# A helical minibinder against an Smr domain-containing protein

The target is an Smr domain-containing protein from Gammaproteobacteria, possibly a single domain of it, and the binder has 94 residues.

Target: MPLLNEDGPTRYARDDVSTYEVKRLRRGVYVPDVFLDMHGMTQQEAKRELGAMIAYCIKNEISCACVQHGIGKHILKQKAPLWLAQHPDVMAFHQAPLEFGGDGALLVLLSIPEK

Starting design: MSEKEIEKKFIKKIITQTLNNLEKKANELKKKAEKKLTEKEKERLLKEAKYIFKAVIKSAKNAEKNGFDKEMFDFAVREAKKLIKKMEKILKKQ

The predicted pose of the binder on its target:
């Protein structure tokens, strides 16, 4: 799985997901229904909480979540995209629009099983 | 700890964090309102706060639907409503 592009905002799309969905995330078309704040978490805690967040979202048919990891060279800013990209139910993510945290957060699009 | 207890703990955390985010937005708005705001600035600040408010409401509804502790979630909804009303009142004074 290709890792994130360093030449701009953090972004990712699963191989079967159109890059147009990443543009929608960037433009704020998807409004998150869940906000997960990872400030102050260890890597192990954050990885666990990301998994719990995804499971919660899928169970409750929530397709968009916002993950707040911190700004600058914060370790979770570096690691969270790697963990999210490994999860099969993560369709795409992009650095959050400013209204949802900007450089300190990711806006994540999740695949919801058909009923 | 059971899967249900883990999920309950996570939902309580999400509601608490989301409410804290709304409180942070209310504090930011109060500080910015120390000077006159344009109508565009008022709309943006309130819109951002209302997105967070909706997330609190949705989390509370999901918790209620799943049979978790209603008292904690009712408290969070009441506090979120108070914060939104406070923000609207501050903006109305301008």

The structures and binding effects described here, however plausible, are computed and have not been measured.

The starting design meets the target with its first two helices. Helix 1 lays F10 and I11 against a target helix bearing A52, M53 and Y56, while its E7 and K13 form salt bridges with target K59 and E49. Its I14 and Q17 reach the target strand running from V34 to D37. Helix 2 covers F35 of that strand and neighbouring target loops, with binder Y51 against target V31 and F100 and binder K58 paired with target D33. Farther along, binder N62 and N66 hydrogen-bond to target Y56 and N60.

Each mutant is made from the working design, the best so far, and compared with it. Mutations always refer to the binder.

## F10M

F10, in helix 1, rests on target A52, M53 and Y56. For this binder, F10M is predicted to hinder binding. Methionine keeps target A52 and M53 but loses Y56, which binder I14 now touches. A flexible chain probably covers this hydrophobic patch less well than a flat ring.

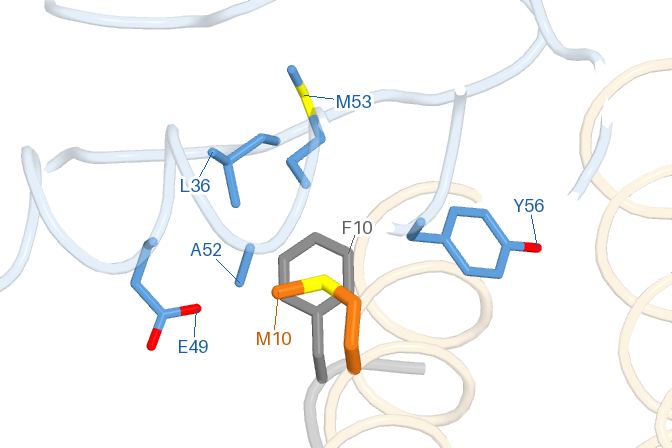
F10M near target A52, M53 and Y56, with the old side chain gray, the new one orange and target residues blue. The close-ups each come from a single predicted structure, whose polar contacts are dashed; the description keeps to bonds found in a majority of the models.

## K13N and Q17H

In helix 1, K13 pairs with target E49, and Q17 lies against target D37, hydrogen-bonding to its backbone. What the two mutations do in the prediction is sharply reduce binding. No reliable bound structure emerges. Disturbing both polar anchors may be too much, but their effects cannot be separated.

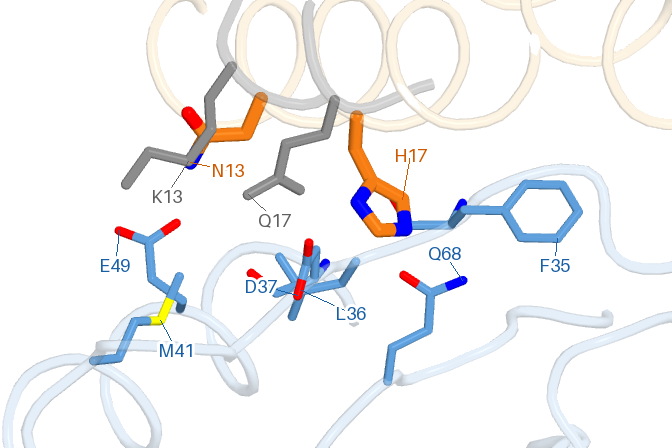
K13N and Q17H overlaid on the earlier design's pose, near target D37, M41 and E49.

## E3P

E3, near the start of helix 1, has no lasting contact with the target. Carrying E3P, the binder is expected to attach about as firmly as before. Proline makes no lasting contact either, and is probably tolerated because a helix's first turn needs no backbone NH for its own hydrogen bonds. The mutation is not kept.

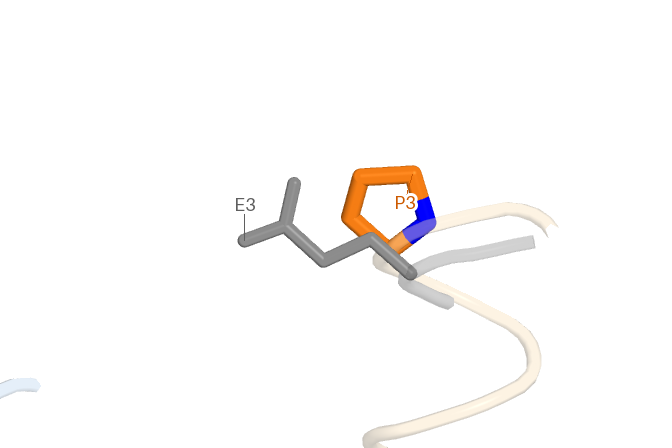
E3P, with no target residue close enough to be drawn.

## A55F

A55, in helix 2, sits against target D33 and F35. Following A55F, the binder is predicted to hold the target less tightly. Its placement becomes uncertain. Where an alanine already reaches the target, there is probably little room for a phenyl ring.

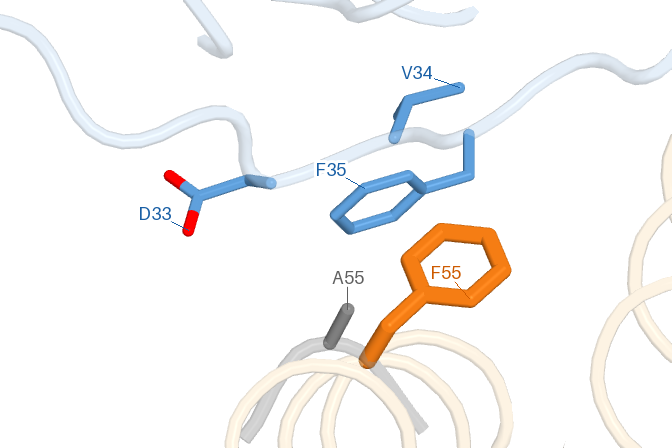
A55F beside target D33, V34 and F35.

## Q17S and M72F

Q17 bonds to the backbone of target D37, while M72, in helix 3, makes no steady target contact. With Q17S and M72F, computed binding persists essentially unchanged. Serine hydrogen-bonds to the backbone of target F35 and D37, binder T18 settles against target F35, and F72 stays out of the interface. A small polar group seems able to serve this strand. Neither mutation is kept.

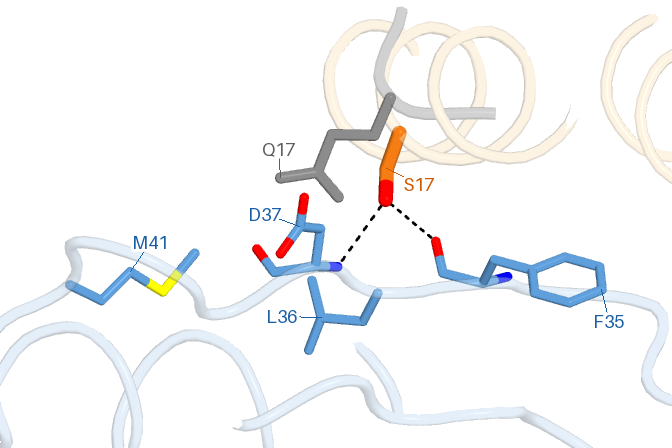
Q17S beside target F35, L36 and D37.

## I11L and Q17Y

I11, in helix 1, leans on target Y56, and Q17 on target D37. If the binder takes on I11L and Q17Y, its modelled engagement with the target is impaired. Leucine still meets target Y56. Tyrosine lies on target L36 and D37 without the backbone hydrogen bond, and binder K13 no longer packs against target E49. The bulky ring may disturb its neighbours, though leucine could also contribute.

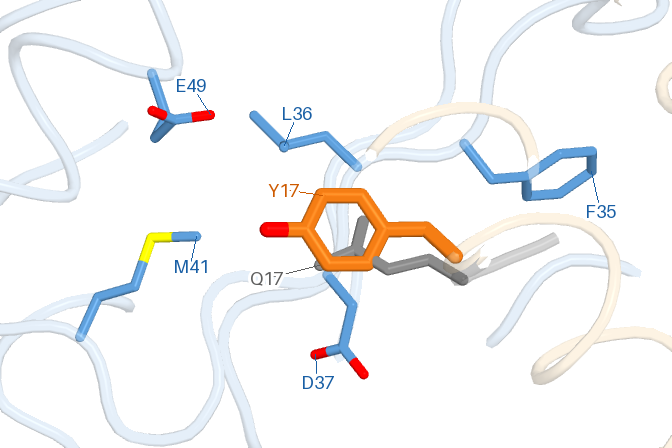
Q17Y among target L36, D37, M41 and E49.

## Q17N

Here the glutamine that bonds to target D37 is shortened by one carbon. For this binder, Q17N is predicted to be roughly neutral. Asparagine touches target D37 without the hydrogen bond, while binder F10 gains contact with target E49 and binder T18 with target F35. The bond appears dispensable, perhaps because new packing compensates. The working design retains Q17.

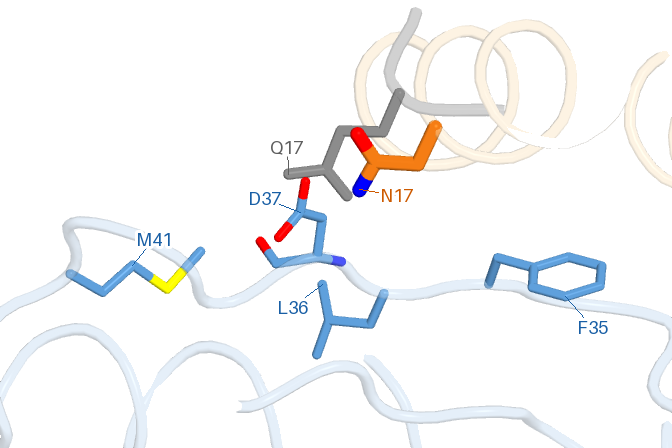
Q17N beside target L36, D37 and M41.

## I14A

I14, in helix 1, nestles against V34 and L36 of the target strand. What I14A does, by prediction, is greatly reduce binding. The mutant finds no well-defined position on the target. Trimming the side chain to a methyl group likely leaves a gap over these hydrophobic residues.

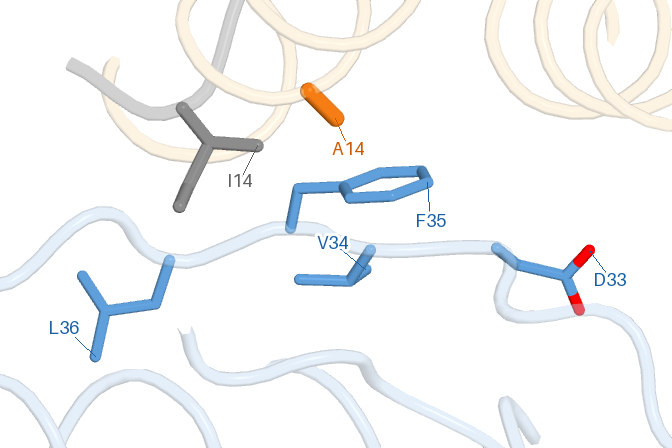
I14A facing target V34, F35 and L36.

## F10L

This mutation replaces the ring lying across target A52, M53 and Y56 with a branched aliphatic group. Carrying F10L, the binder is expected to attach far less firmly, and it cannot be placed with confidence. Together with F10M, this suggests that hydrophobicity is not enough. The patch seems to need phenylalanine's reach and flatness, and the shorter leucine fares worse than methionine.

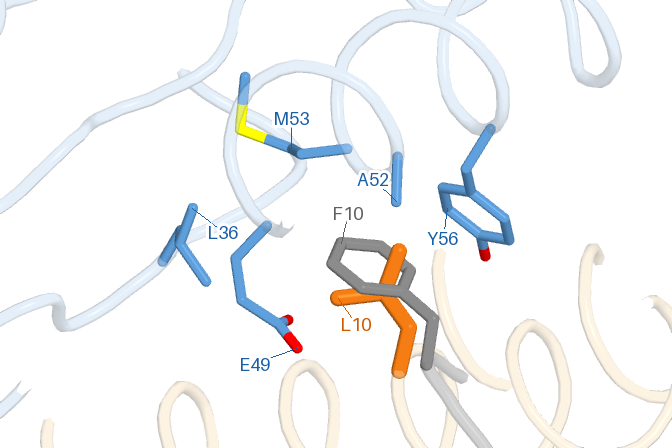
F10L facing target A52, M53 and Y56.

## F10Y and N66Q

F10 covers target A52, M53 and Y56, and N66, in helix 2, hydrogen-bonds to target N60. Following F10Y and N66Q, the binder is predicted to bind less tightly. The bound arrangement is unresolved. Tyrosine's hydroxyl may fit poorly in the hydrophobic patch, or the longer glutamine may misplace its amide.

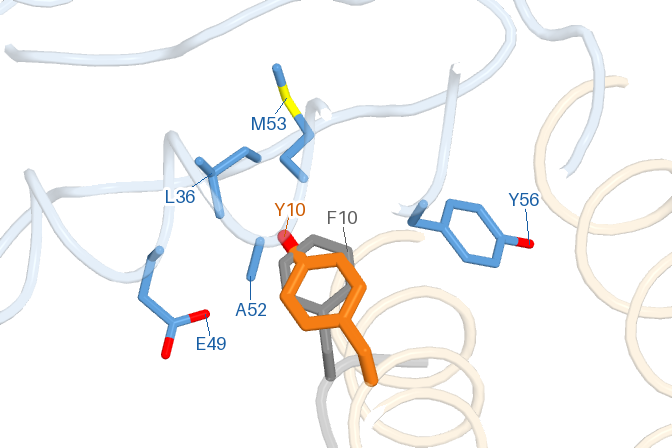
F10Y facing target A52, M53 and Y56.

## I11L and Q17E

I11 touches target Y56, and Q17 bonds to the backbone of target D37. With I11L and Q17E, computed binding deteriorates, and no dependable complex is obtained. Glutamate cannot donate a hydrogen bond and brings negative charge near target D37, which may repel it. However, both mutants containing I11L fare worse, so leucine remains a possible cause.

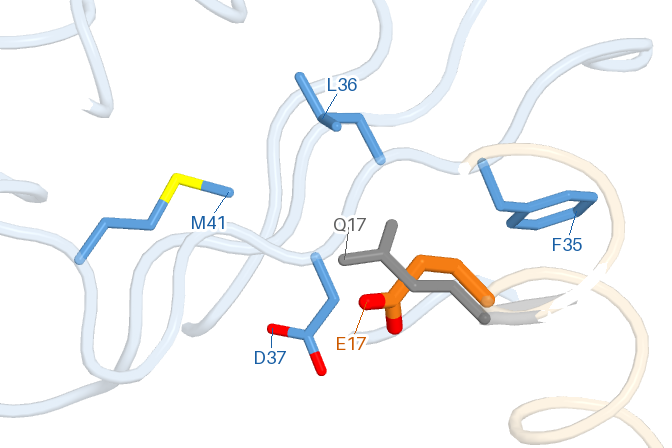
Q17E near target L36, D37 and M41.

## I14T and N66E

I14 contacts target V34 and L36, and N66 bonds to target N60. If the binder takes on I14T and N66E, its predicted engagement is impaired.

The binder shifts on the target. Threonine touches target V34 and F35 and bonds to the F35 backbone, while glutamate only grazes target N60. Binder E3 and K9 form salt bridges with target K59 and E49, binder K13 loses target E49, and binder E7 moves its packing from target K59 to Y56. These new pairings apparently do not repay what is lost, though neither mutation can be singled out.

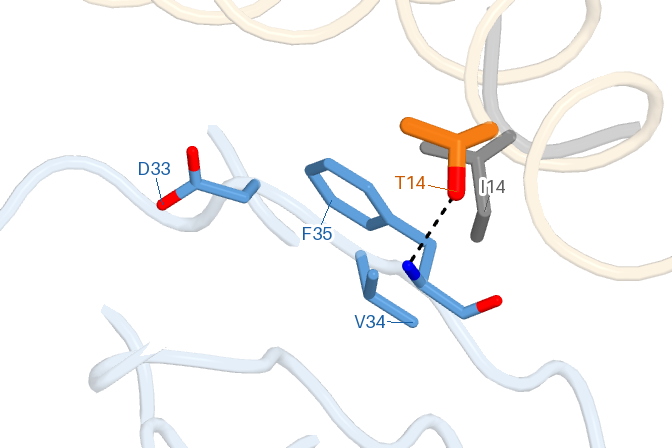
I14T near target D33, V34 and F35, with the old binder overlaid on the new pose.

## K13H and I52K

K13 forms a salt bridge with target E49, and I52, in helix 2, lies on target F35. For this binder, K13H and I52K together are predicted to help binding greatly. This mutant becomes the working design.

Histidine packs against target E49 and hydrogen-bonds to it, and lysine maintains the contact with target F35. The rigid imidazole may hold the carboxylate with less loss of freedom, while lysine's hydrocarbon stem can cover a ring and leave its charge in water. Such modest contact changes do not fully explain the gain, and neither mutation is tested alone.

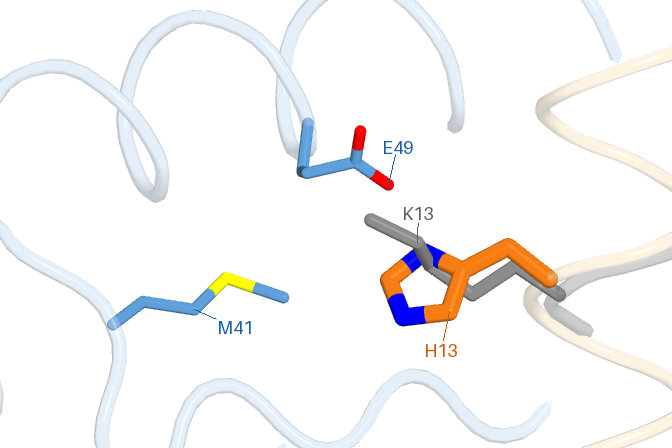
K13H beside target M41 and E49.

## E7M

E7, in helix 1, lies along target K59 and forms a salt bridge with it. What E7M does in the model is boost binding, and it joins K13H and I52K in the working design. Methionine packs against both Y56 and K59 of the target. An exposed salt bridge often yields little because water competes for its charges, so covering the ring and the lysine stem is plausibly worth more.

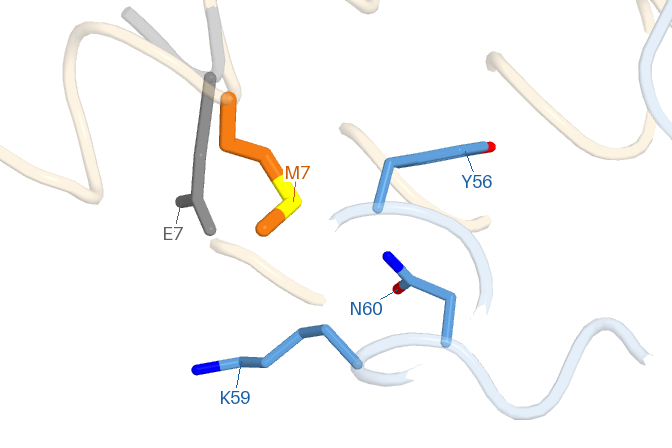
E7M beside target Y56, K59 and N60.

## Q17T

In the updated working design, Q17 still bonds to the backbone of target D37. Carrying Q17T, the binder is expected to attach much less firmly, with no trustworthy placement. Since serine and asparagine were tolerated, shortness is an unlikely explanation. Threonine's branch next to the backbone may crowd the site or strain the helix, although those earlier mutants were built on the starting design.

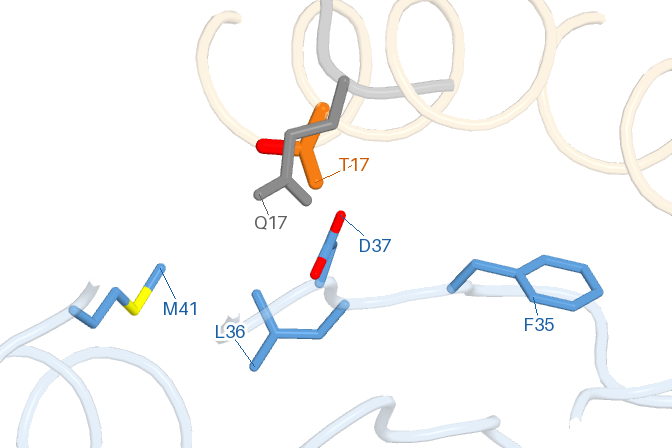
Q17T near target F35, L36 and D37.

## N62H and F73Q

N62, in helix 2, hydrogen-bonds to target Y56 and packs against it and target N60. F73, in helix 3, has no steady target contact. Following N62H and F73Q, the binder is predicted to bind far less tightly, and its position is undetermined. Histidine may be too large for this polar contact, or losing phenylalanine may loosen the binder's own fold.

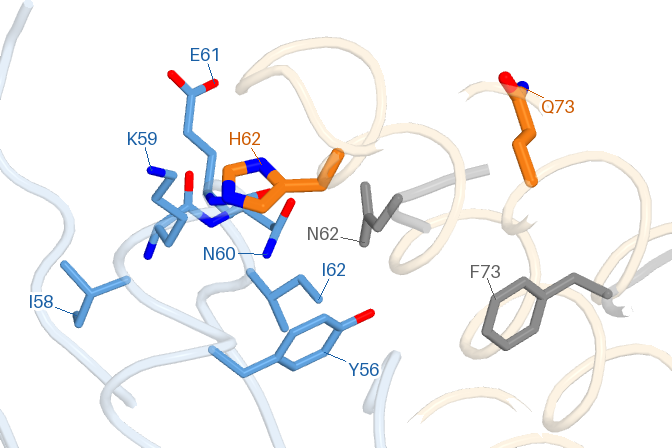
N62H and F73Q overlaid on the earlier design's pose, near target Y56, K59 and N60.

## I14T and N62H

I14 only brushes target V34, F35 and L36 in the current working design, while N62 bonds to target Y56. With I14T and N62H, computed binding deteriorates steeply, and no convincing complex forms. Both mutations have appeared in other unfavourable pairs, which casts suspicion on each without isolating either.

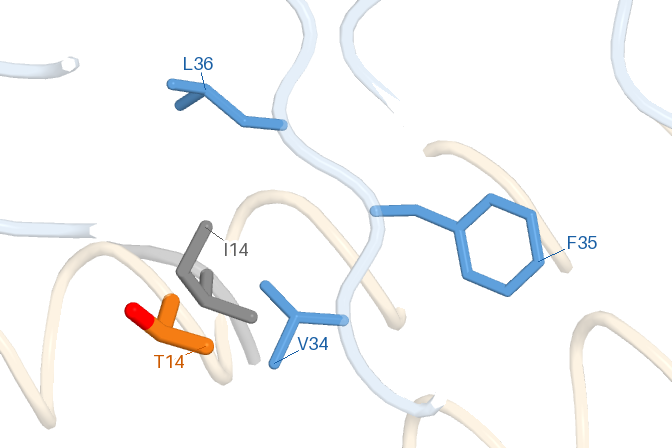
I14T overlaid on the earlier design's pose, near target V34, F35 and L36.

## The final design and what the target favors

The best design overall carries E7M, K13H and I52K. It is predicted to bind far better than the starting design, and its interface is modelled with confidence.

Final design: MSEKEIMKKFIKHIITQTLNNLEKKANELKKKAEKKLTEKEKERLLKEAKYKFKAVIKSAKNAEKNGFDKEMFDFAVREAKKLIKKMEKILKKQ

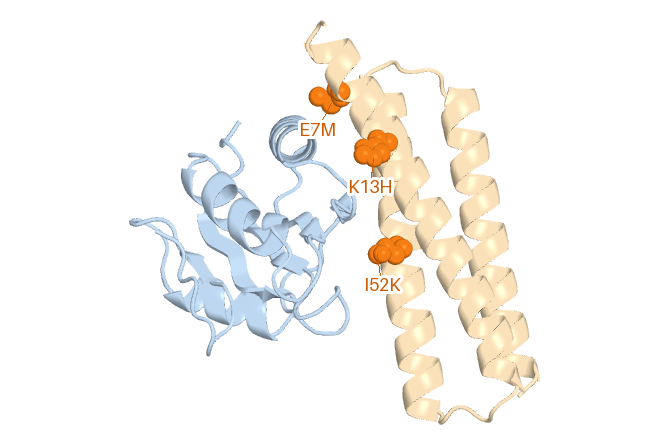
The final complex, with the target pale blue, the binder pale orange and side chains that differ from the start shown as orange spheres.

Against the target helix, the predictions favor hydrophobic cover: phenylalanine at binder position 10 over target A52, M53 and Y56, and methionine at 7 over target Y56 and K59, with I11 retained beside them. They favor histidine at 13 facing target E49 and lysine at 52 on target F35, supported only as a pair.

Along the target strand, they favor isoleucine over alanine at binder position 14, as tested in the starting design, and a small residue at 55. Position 17 suits glutamine, with asparagine or serine tolerated in the starting design. Binder N62 and N66 are best retained opposite target Y56 and N60, though they were changed only in pairs. Binder E48, Y51 and K58 remain untested, meeting target E99, the V31, F35 and F100 patch, and D33 and I62, respectively.

The predictions argue against leucine or methionine at binder position 10, alanine at 14, threonine at 17 and a bulky ring at 55. Less certainly, they also discourage aromatic or acidic side chains at 17 and histidine at 62.